The patch of riboflavin synthase covered here is made mostly of loops, with a few strand and helix residues alongside. It mixes charged side chains, tyrosines and exposed backbone with a hydrophobic stretch of leucine, isoleucine and methionine. The binder is an antibody Fv, a pair of heavy and light variable domains.

Target sequence: MFNGLIREIAKVQSYQNNTLSLKAKYCPNLGDSIAVNGACLSVTKLYEGGFEVELSRESRTHIVIENLKDKVHIEPALRYGDRIDGHLMQGHIDFIGTLEKIQKDENGVDFYISLPKEAMKFMAEKGSIGVDGVSLTINEILKNGIRLTIIPITFKETLFKDYQVGRKINIESDLLARYIYAQLQGKNKGLSWEEVERISYLY

Starting design: VH: QVQLQESGPGLVKPSETLSLTCAVSGYSNGIGYLFGWIRQPPGKGLEWIGSIFIIGIPFYNPSLKSRVTISVDTSKNQFSLKLSSVTAADTAVYYCAGLDQLTTENENWGQGTLVTVSS VL: QSVLTQPPSVSAAPGQKVTISCSGSSSDLRYGHFSWYQQLPGTAPKRLIYDNSKRPSGIPDRFSGSKSGTSATLGITGLQTGDEADYYCGTSDDKMHLVFGGGTKLEIK

Computed backbone of the complex, before any changes:
């Protein structure tokens, strides 16, 4: 489980043979779960000033491999007593989005991200979403995507400041939205207003 | 003011399943609520059994994992513990507890309930 | 599996001060948040310290906590007879697993 609050921007030393070698200040242990651009990966090797993680076959089919160069976001798995300032994330990437437009203004930076059709059912205004491991709030639902407003501190402290239009992005849909969608399919389409409100208050 | 109260049978036969419920009141909404079960054998220390986020994601003590199930029923404001195949070594006071991981300051414990495993 | 080791007992006179140590066995505890608990006879544990050194509201400042690496220390000053209890440290490893120390009995003599 993860919070969607990046601990560190790590440098990529190499990506070869499904193994990602990172230089980072964070010192994990073997077998630790670390989210890399939002994808939960396991630490397989330690060395001074860095570590390696291994990508499973499943991970390789769901994440943006071409972004495993230069720099990546990392976040260690949650511990008891860690603050949850974002939202709960599994580190399971379920969609790949594309950054279509960047609009800067005095109040922040808007990202316009196109999404696959099947992803749109999990999107809600003011809902949560994981974007390359960063917990963000959806500001607007578009026909084939979403708009996100990134506040200045988040823009500065993440790789978002370096993103360019056309970047492919790891997307994790909100676990609560997936739970609600599954309940609507299983119970029939007629969840009561009280049930929807109760589930929404879990946030 | 989050309040927690354990309930369940005080006596369980060996090889059967220990089943406890924790009733939770006074919590506000928040996906970051983490609930847990901790036990204390008579005259001994605290042992963490497992925890669960209110959205149903559990964590278990590796020494107990094969026998433990923790679940949440948000419609009843309850979470539960099931511990299978009990022995006399499972005799303990069982506590439920909760933490709001948004602030991390407030941790609340139930009063505890003694469960005795005896034939 | 990570272990927290505490002395079985400590003793001190009323008005004095005492420290209780908690030593972690594994680097898995390197980034853990330490808590300290007081358990009076016949009662549930009460948390005195969270996040290594912070006090919940209502806990007097004569209770203090600190962390160094995978180890922690509880300090109690101005000892009172009501402080006679069992004291436990607790923290999390890197997998959300909670670990408690074995407990320290504080005797006021």
């Amino acid at each position: 489980m993860f919070n969607g609050l990046i601990r560190e921007i790590a440098k990529v030393q190499s990506y070869q043979n499904n193994t990602l070698s990172l230089k980072a200040k964070y010192c994990p242990n073997l077998g630790d779960s670390i989210a890399v651009n939002g994808a939960c990966l396991s630490v397989t090797k330690l060395y001074e000033g860095g570590f390696e993680v291994e990508l499973s076959r499943e991970s390789r089919t769901h994440i943006v491999i071409e972004n495993l160069k230069d720099k990546v976001h990392i976040e260690p798995a949650l511990r008891y007593g860690d603050r949850i300032d974002g939202h709960l994330m599994q580190g399971h990437i379920d969609f790949i989005g594309t950054l279509e437009k960047i609009q800067k203004d005095e109040n922040g930076v808007d990202f316009y991200i196109s999404l696959p059709k099947e992803a749109m059912k999990f999107m809600a205004e003011k809902g949560s979403i994981g974007v390359d491991g960063v917990s963000l709030t959806i500001n607007e639902i578009l026909k084939n995507g979403i708009r996100l407003t990134i506040i200045p501190i988040t823009f500065k402290e993440t790789l978002f400041k370096d993103y360019q239009v056309g970047r492919k992005i790891n997307i994790e849909s909100d676990l609560l939205a997936r739970y609600i969608y599954a309940q609507l399919q299983g119970k029939n389409k007629g969840l009561s207003w009280e049930e929807v409100e109760r589930i929404s208050y879990l946030y | 003011q989050v309040q927690l109260q354990e309930s369940g049978p005080g006596l369980v036969k060996p090889s059967e399943t220990l089943s406890l419920t924790c009733a939770v009141s006074g919590y506000s909404n928040g996906i970051g609520y983490l609930f847990g079960w901790i036990r204390q054998p008579p005259g001994k220390g605290l042992e963490w059994i497992g925890s669960i986020f209110i959205i149903g994601i559990p964590f278990y003590n590796p020494s107990l994992k094969s026998r433990v199930t923790i679940s949440v029923d948000t419609s009843k404001n309850q979470f539960s513990l099931k511990l299978s195949s009990v022995t006399a070594a499972d005799t303990a006071v069982y506590y439920c507890a909760g933490l709001d991981q948004l602030t991390t300051e407030n941790e609340n414990w139930g009063q505890g309930t003694l469960v005795t495993v005896s034939s | 599996q990570s272990v927290l080791t505490q002395p079985p007992s400590v003793s001190a006179a009323p008005g004095q001060k005492v420290t209780i140590s908690c030593s972690g066995s594994s680097s898995d505890l390197r980034y853990g948040h330490f808590s300290w608990y007081q358990q009076l006879p016949g009662t549930a544990p009460k948390r005195l310290i969270y996040d290594n050194s912070k006090r919940p509201s209502g806990i007097p400042d004569r209770f203090s906590g600190s962390k160094s690496g995978t180890s922690a220390t509880l300090g109690i000053t101005g000892l009172q007879t009501g402080d006679e209890a069992d004291y436990y440290c607790g923290t999390s490893d890197d997998k959300m697993h909670l670990v408690f120390g074995g407990g320290t009995k504080l005797e006021i003599k």

Binder residues carry the prefix H: or L: for the heavy or light chain, and target residues have none. Numbering runs sequentially along each chain and follows no antibody scheme. All structures and effects on binding are computed from a model's assessment of the interface, not measured.

At the start, the light chain meets the target around Y26, N29, D32 and R79, the heavy chain covers I84 and L88, and both surround Y80. Each mutant is built on the baseline, the best design so far, and compared with it.

The first mutant changes L to W at position L:98 and is predicted to bind far worse. Both side chains pack against Y80, but with tryptophan the distant contact between H:I55 and L175 disappears. The larger ring may crowd Y80 and shift the binder, so leucine stays.

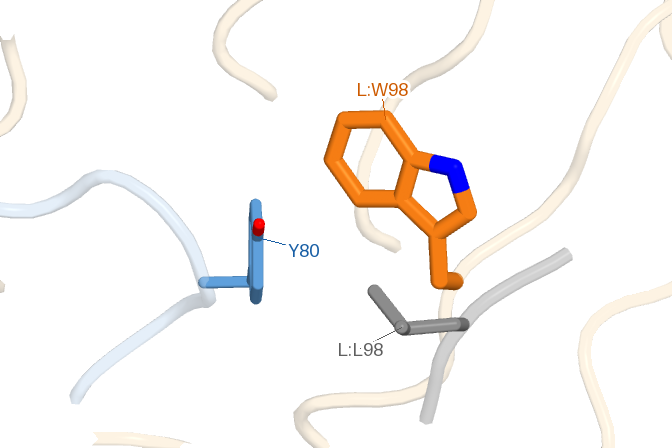
L to W at L:98 beside Y80, with the old side chain gray, the new one orange and target residues blue. In every panel, a dashed line is a polar contact in that particular model; the text goes by what most predictions agree on, which may be fewer bonds.

Next come I to Y at position H:55 and T to R at position H:104. Predicted affinity falls sharply. In the baseline, H:I55 rests on L88 and L175, and H:T104 on G81 and R83. The mutant cannot be placed reliably, so its contacts are unknown. Extra bulk at H:55 or a positive charge beside R83 could be responsible.

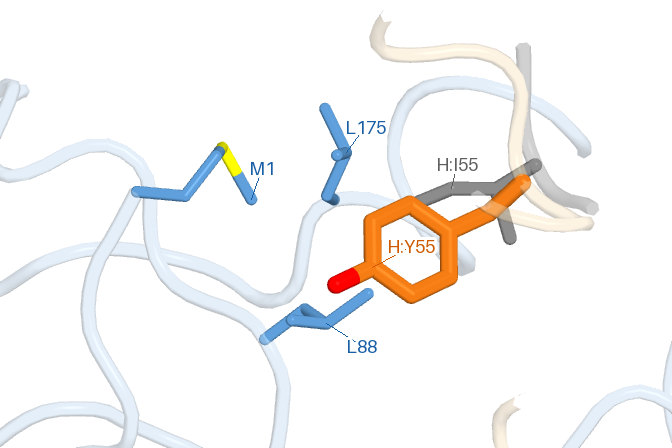
I to Y at H:55 near M1, L88 and L175, with the mutant overlaid on the baseline pose.

Pairing T to P at position H:104 with Y to V at position L:31 is predicted to impair binding severely. Again the model finds no convincing arrangement. L:Y31 normally lies against R7, Y26 and R79 and hydrogen bonds to the C27 backbone. Valine probably cannot span that surface, although proline could also distort the heavy chain's third binding loop, CDR-H3.

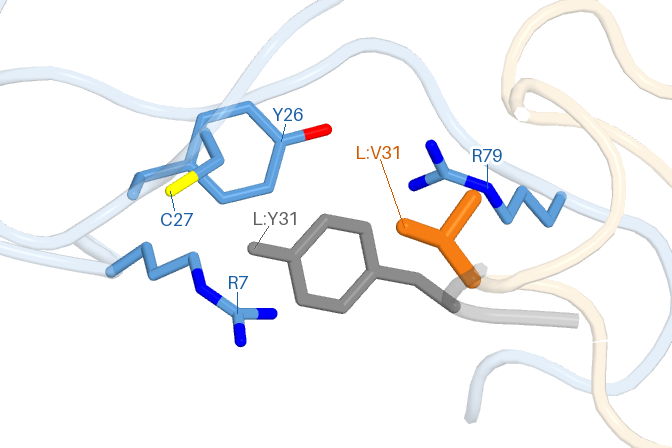
Y to V at L:31 near R7, Y26, C27 and R79, superimposed on the baseline pose.

With D to Q at position L:28 and H to P at position L:33, the design is predicted to bind better. Glutamine packs against N29, where aspartate made a hydrogen bond. Proline keeps histidine's contact with G81 but gives up D82. Elsewhere, H:Q101 and H:L102 gain hydrogen bonds to G81 and R83, while H:I55 leaves L88 and L:K95 loses its salt bridge to D32. The loops may settle more comfortably, though neither substitution can be credited alone. Both enter the baseline.

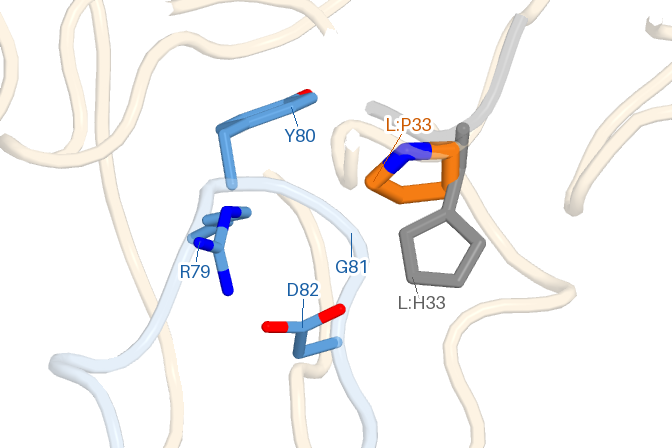
H to P at L:33, shown with R79, Y80, G81 and D82.

Changing D to E at position L:94, in CDR-L3, is predicted to improve binding. The acid keeps a salt bridge to R79 and remains near the like charge of D32. One carbon longer, it now also packs against R79 and hydrogen bonds to Y26 instead of N29, while L:Q28 gains a hydrogen bond to D32. The extra reach seems to suit this site, and glutamate is carried forward.

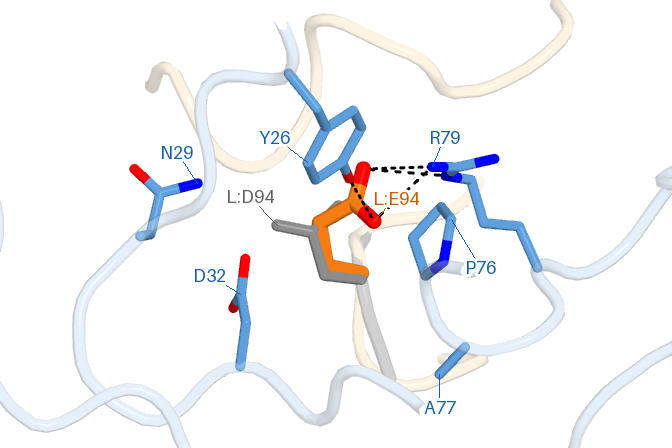
D to E at L:94 among Y26, N29, D32 and R79.

The following mutant combines Q to N at position H:101 with L to Y at position L:98, and predicted affinity falls. H:Q101 had hydrogen bonded to the backbone of G81, D82 and I84, whereas asparagine holds no lasting contact. Tyrosine still packs against Y80. H:Y33 picks up D82 and I84, apparently without making up the loss. Either substitution could contribute, and both are dropped.

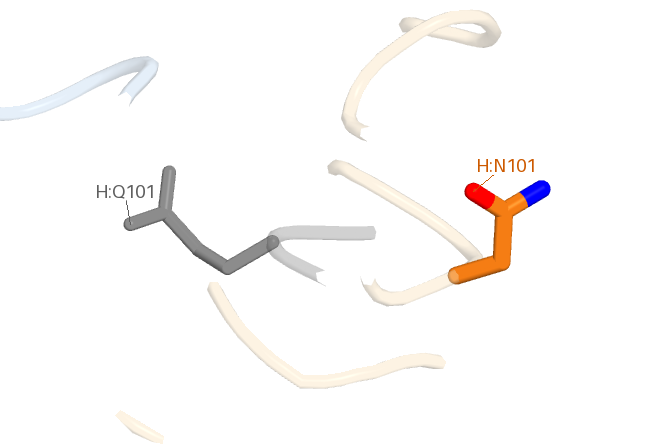
Q to N at H:101, with the old binder overlaid on the new pose and no target residue close enough to draw.

F to Y at position H:53, together with K to E at position L:95, leaves predicted binding about the same. The ring in CDR-H2 keeps L88 and adds M1. Position L:95 only grazes G31 with either charge, which may explain why the reversal is tolerated. The baseline is unchanged.

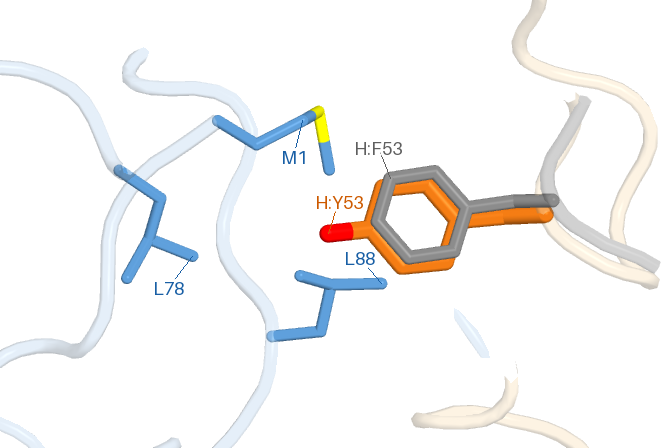
F to Y at H:53, with M1, L78 and L88.

A mutant carrying G to L at position H:30 and K to L at position L:95 is predicted to bind more weakly. Glycine only brushed L202, and its replacement finds no stable partner. L:L95 skims the polar stretch of G31, D32 and S33, while L:Y31 loses R7. Neither leucine gains real packing, but these small changes do not clearly explain the decline. The pair is set aside.

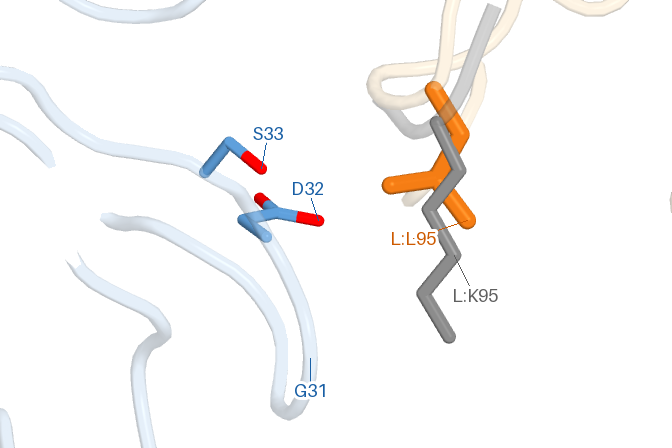
K to L at L:95 next to G31, D32 and S33.

F to Y at position H:53 returns, now with L to T at position H:102. This mutant is predicted to bind more tightly. The ring still rests on L88, and threonine keeps the backbone hydrogen bond to R83 while giving up leucine's packing on I84. The contacts offer no clear reason for the gain, and threonine is not tested alone. Both substitutions join the baseline.

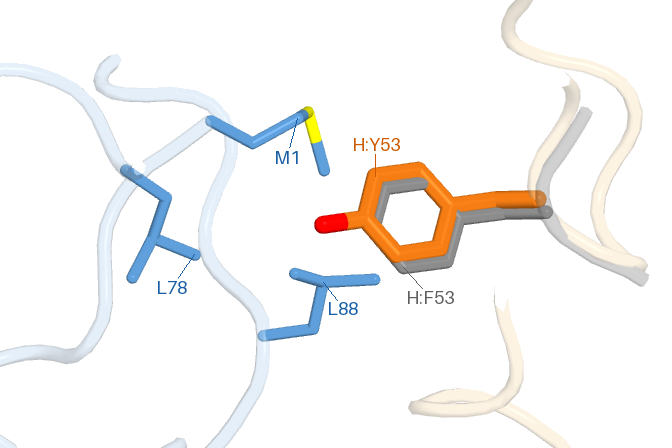
F to Y at H:53, drawn alongside M1, L78 and L88.

Substituting Q to L at position H:101 and Q to D at position L:28 is predicted to impair binding. Leucine preserves the packing and backbone pairing with I84, but lacks the amide that bonded to the backbone of R79 and D82. Aspartate loses N29 and puts a negative charge near D32, where glutamine had a hydrogen bond. Either change is a plausible cause, and both glutamines remain.

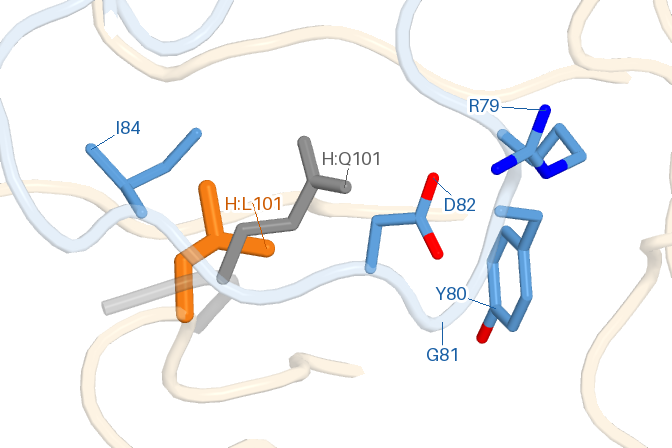
Q to L at H:101 beside the stretch from R79 to D82, and I84.

On its own, Q to N at position H:101 is predicted to bind worse. Asparagine holds on to I84 but loses the hydrogen bonds to the R79 and D82 backbone, and L:M96 slips off L78. Its amide is probably one carbon short of reaching. Since leucine loses the same bonds, the site appears to need both length and polarity, and glutamine stays.

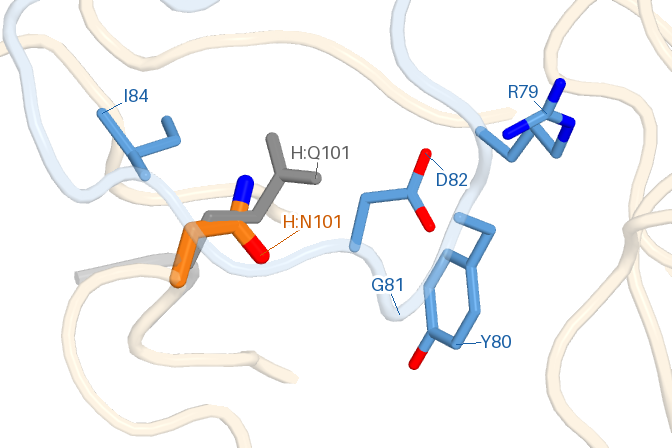
Q to N at H:101, with R79, Y80, G81, D82 and I84.

For G to M at position H:30 plus K to G at position L:95, predicted affinity holds roughly steady. Methionine brushes L202 as glycine did, and removing the lysine ends only faint contact with G31 and D32. Some packing on L88, R7 and R79 is lost elsewhere. Both positions seem peripheral, and neither change is kept.

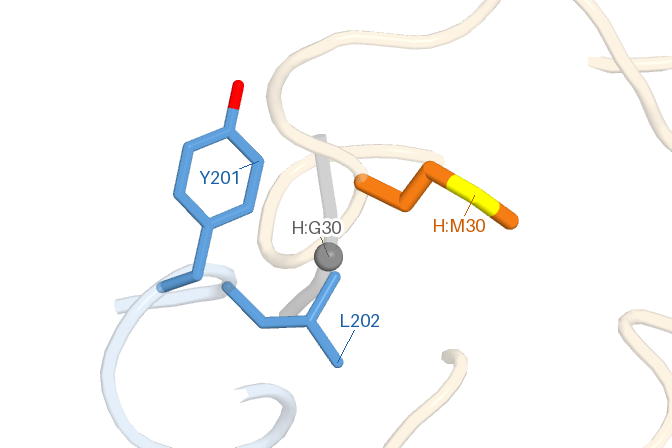
G to M at H:30 near Y201 and L202.

Combining I to H at position H:31 with S to L at position L:92 is predicted to make binding much worse. The model cannot settle on how this mutant sits. In the baseline, H:I31 packs on L88, while L:S92 fits against R79 and Y80 and hydrogen bonds to the Y80 backbone. Leucine may be too large there and has no hydroxyl, but the polar histidine could also be at fault.

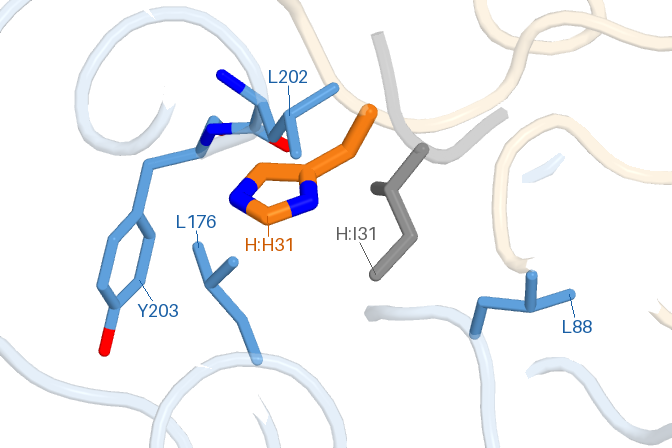
I to H at H:31 near L88, L176, L202 and Y203, overlaid on the baseline pose.

T to V at position H:104 makes little difference to predicted binding. Valine has nearly the same shape and packs against R83 as threonine does, while H:I57 gains contact with Q90. The hydroxyl therefore looks dispensable, but with no clear gain the baseline keeps threonine.

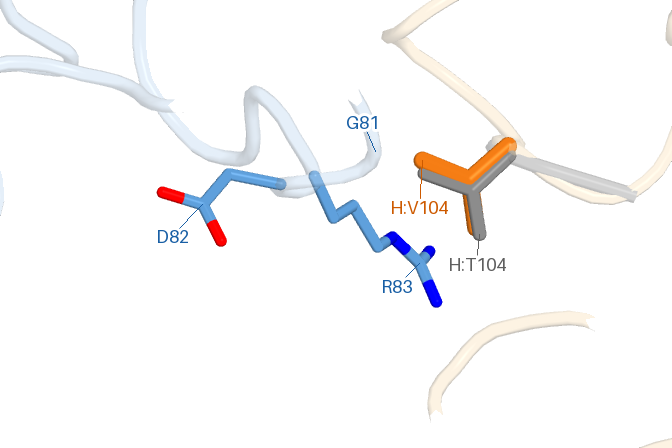
T to V at H:104 beside G81, D82 and R83.

With Y to R at position L:31, predicted affinity drops steeply. Arginine still contacts Y26 and bonds to the C27 backbone, but it loses the ring's packing on R7, C27 and R79 and brings a positive charge close to R79. Its CDR-L1 neighbors L:S27, L:Q28 and L:R30 also lose hydrogen bonds. The neutral ring appears to position the whole loop, which would fit the valine result too. Tyrosine is retained.

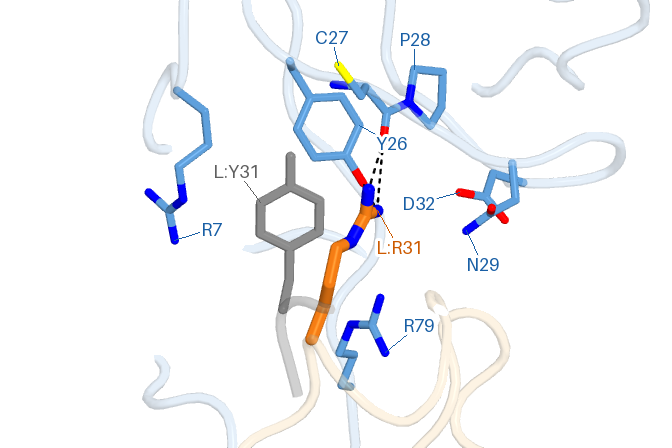
Y to R at L:31 among R7, Y26, C27, N29, D32 and R79.

The mutant with L to H at position H:99 and D to E at position L:93 is predicted to bind more weakly. Histidine packs on Y80 as leucine did, and either acid only grazes R79. The visible losses are in CDR-L1, where L:S27 releases N29 and L:Q28 trades D32 for the C27 backbone. That rearrangement may account for the decline, though its source is unclear. Neither substitution is adopted.

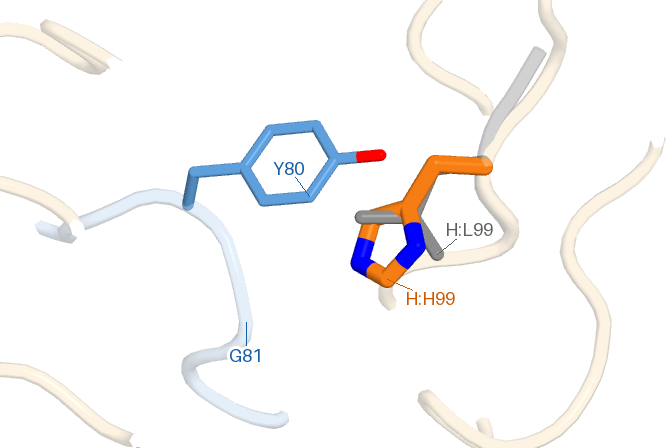
L to H at H:99, with Y80 and G81.

G to Y at position H:30 and G to N at position H:32, both in CDR-H1, are together predicted to improve binding. Tyrosine makes no steady contact, while asparagine packs against I84, which glycine hardly reached. H:I57 gains Q90 and H:F59 gains M1, as H:I31 leaves L88. Filling space by I84 may help, as might stiffening a glycine-rich loop, but the two substitutions cannot be separated. Both are kept.

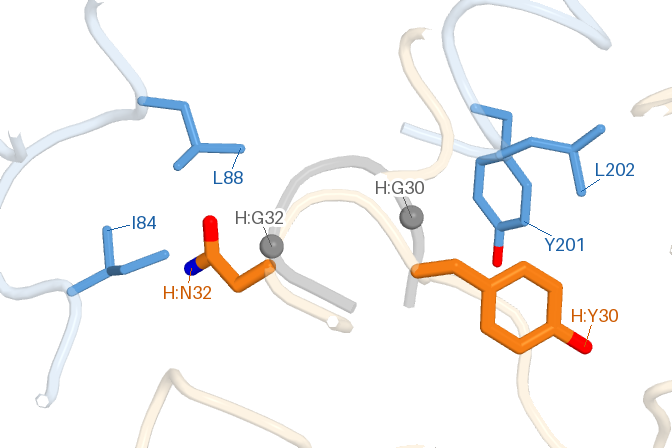
G to N at H:32 and G to Y at H:30, shown with I84, L88, Y201 and L202.

This baseline is the best design of the run, with a confidently modelled interface, and it is predicted to bind far better than the start. It carries H:Y30, H:N32, H:Y53, H:T102, L:Q28, L:P33 and L:E94.

Final design: VH: QVQLQESGPGLVKPSETLSLTCAVSGYSNYINYLFGWIRQPPGKGLEWIGSIYIIGIPFYNPSLKSRVTISVDTSKNQFSLKLSSVTAADTAVYYCAGLDQTTTENENWGQGTLVTVSS VL: QSVLTQPPSVSAAPGQKVTISCSGSSSQLRYGPFSWYQQLPGTAPKRLIYDNSKRPSGIPDRFSGSKSGTSATLGITGLQTGDEADYYCGTSDEKMHLVFGGGTKLEIK

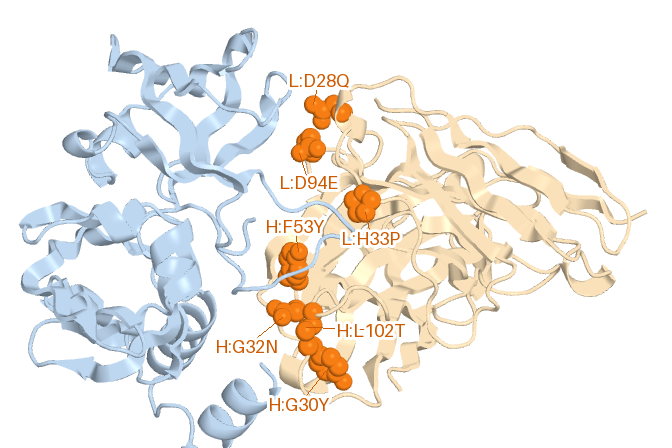
The final complex, with the target pale blue, the binder pale orange and side chains that differ from the start as orange spheres.

The predictions favor a binder that grips the target loop from R79 to I84. Around Y80, that means moderately sized hydrophobic residues at H:34, H:99, L:96 and L:98, with hydrogen bonds from H:E107 and the small L:S92. The loop's exposed backbone suits the long amide of H:Q101. Near R79 and Y26, the favored partners are a neutral aromatic ring at L:31 and a long acid at L:94, with glutamine at L:28 facing D32. The hydrophobic surface of M1, L88 and L175 is covered by the rings and isoleucines of CDR-H2, while H:30 and L:95 offer little direct contact.

The clearest things to avoid, according to the predictions, are tryptophan at L:98, arginine at L:31 and a shortened amide at H:101. Bulk at L:92 or H:55 and an acid at L:28 also deserve caution, though that evidence comes only from paired substitutions.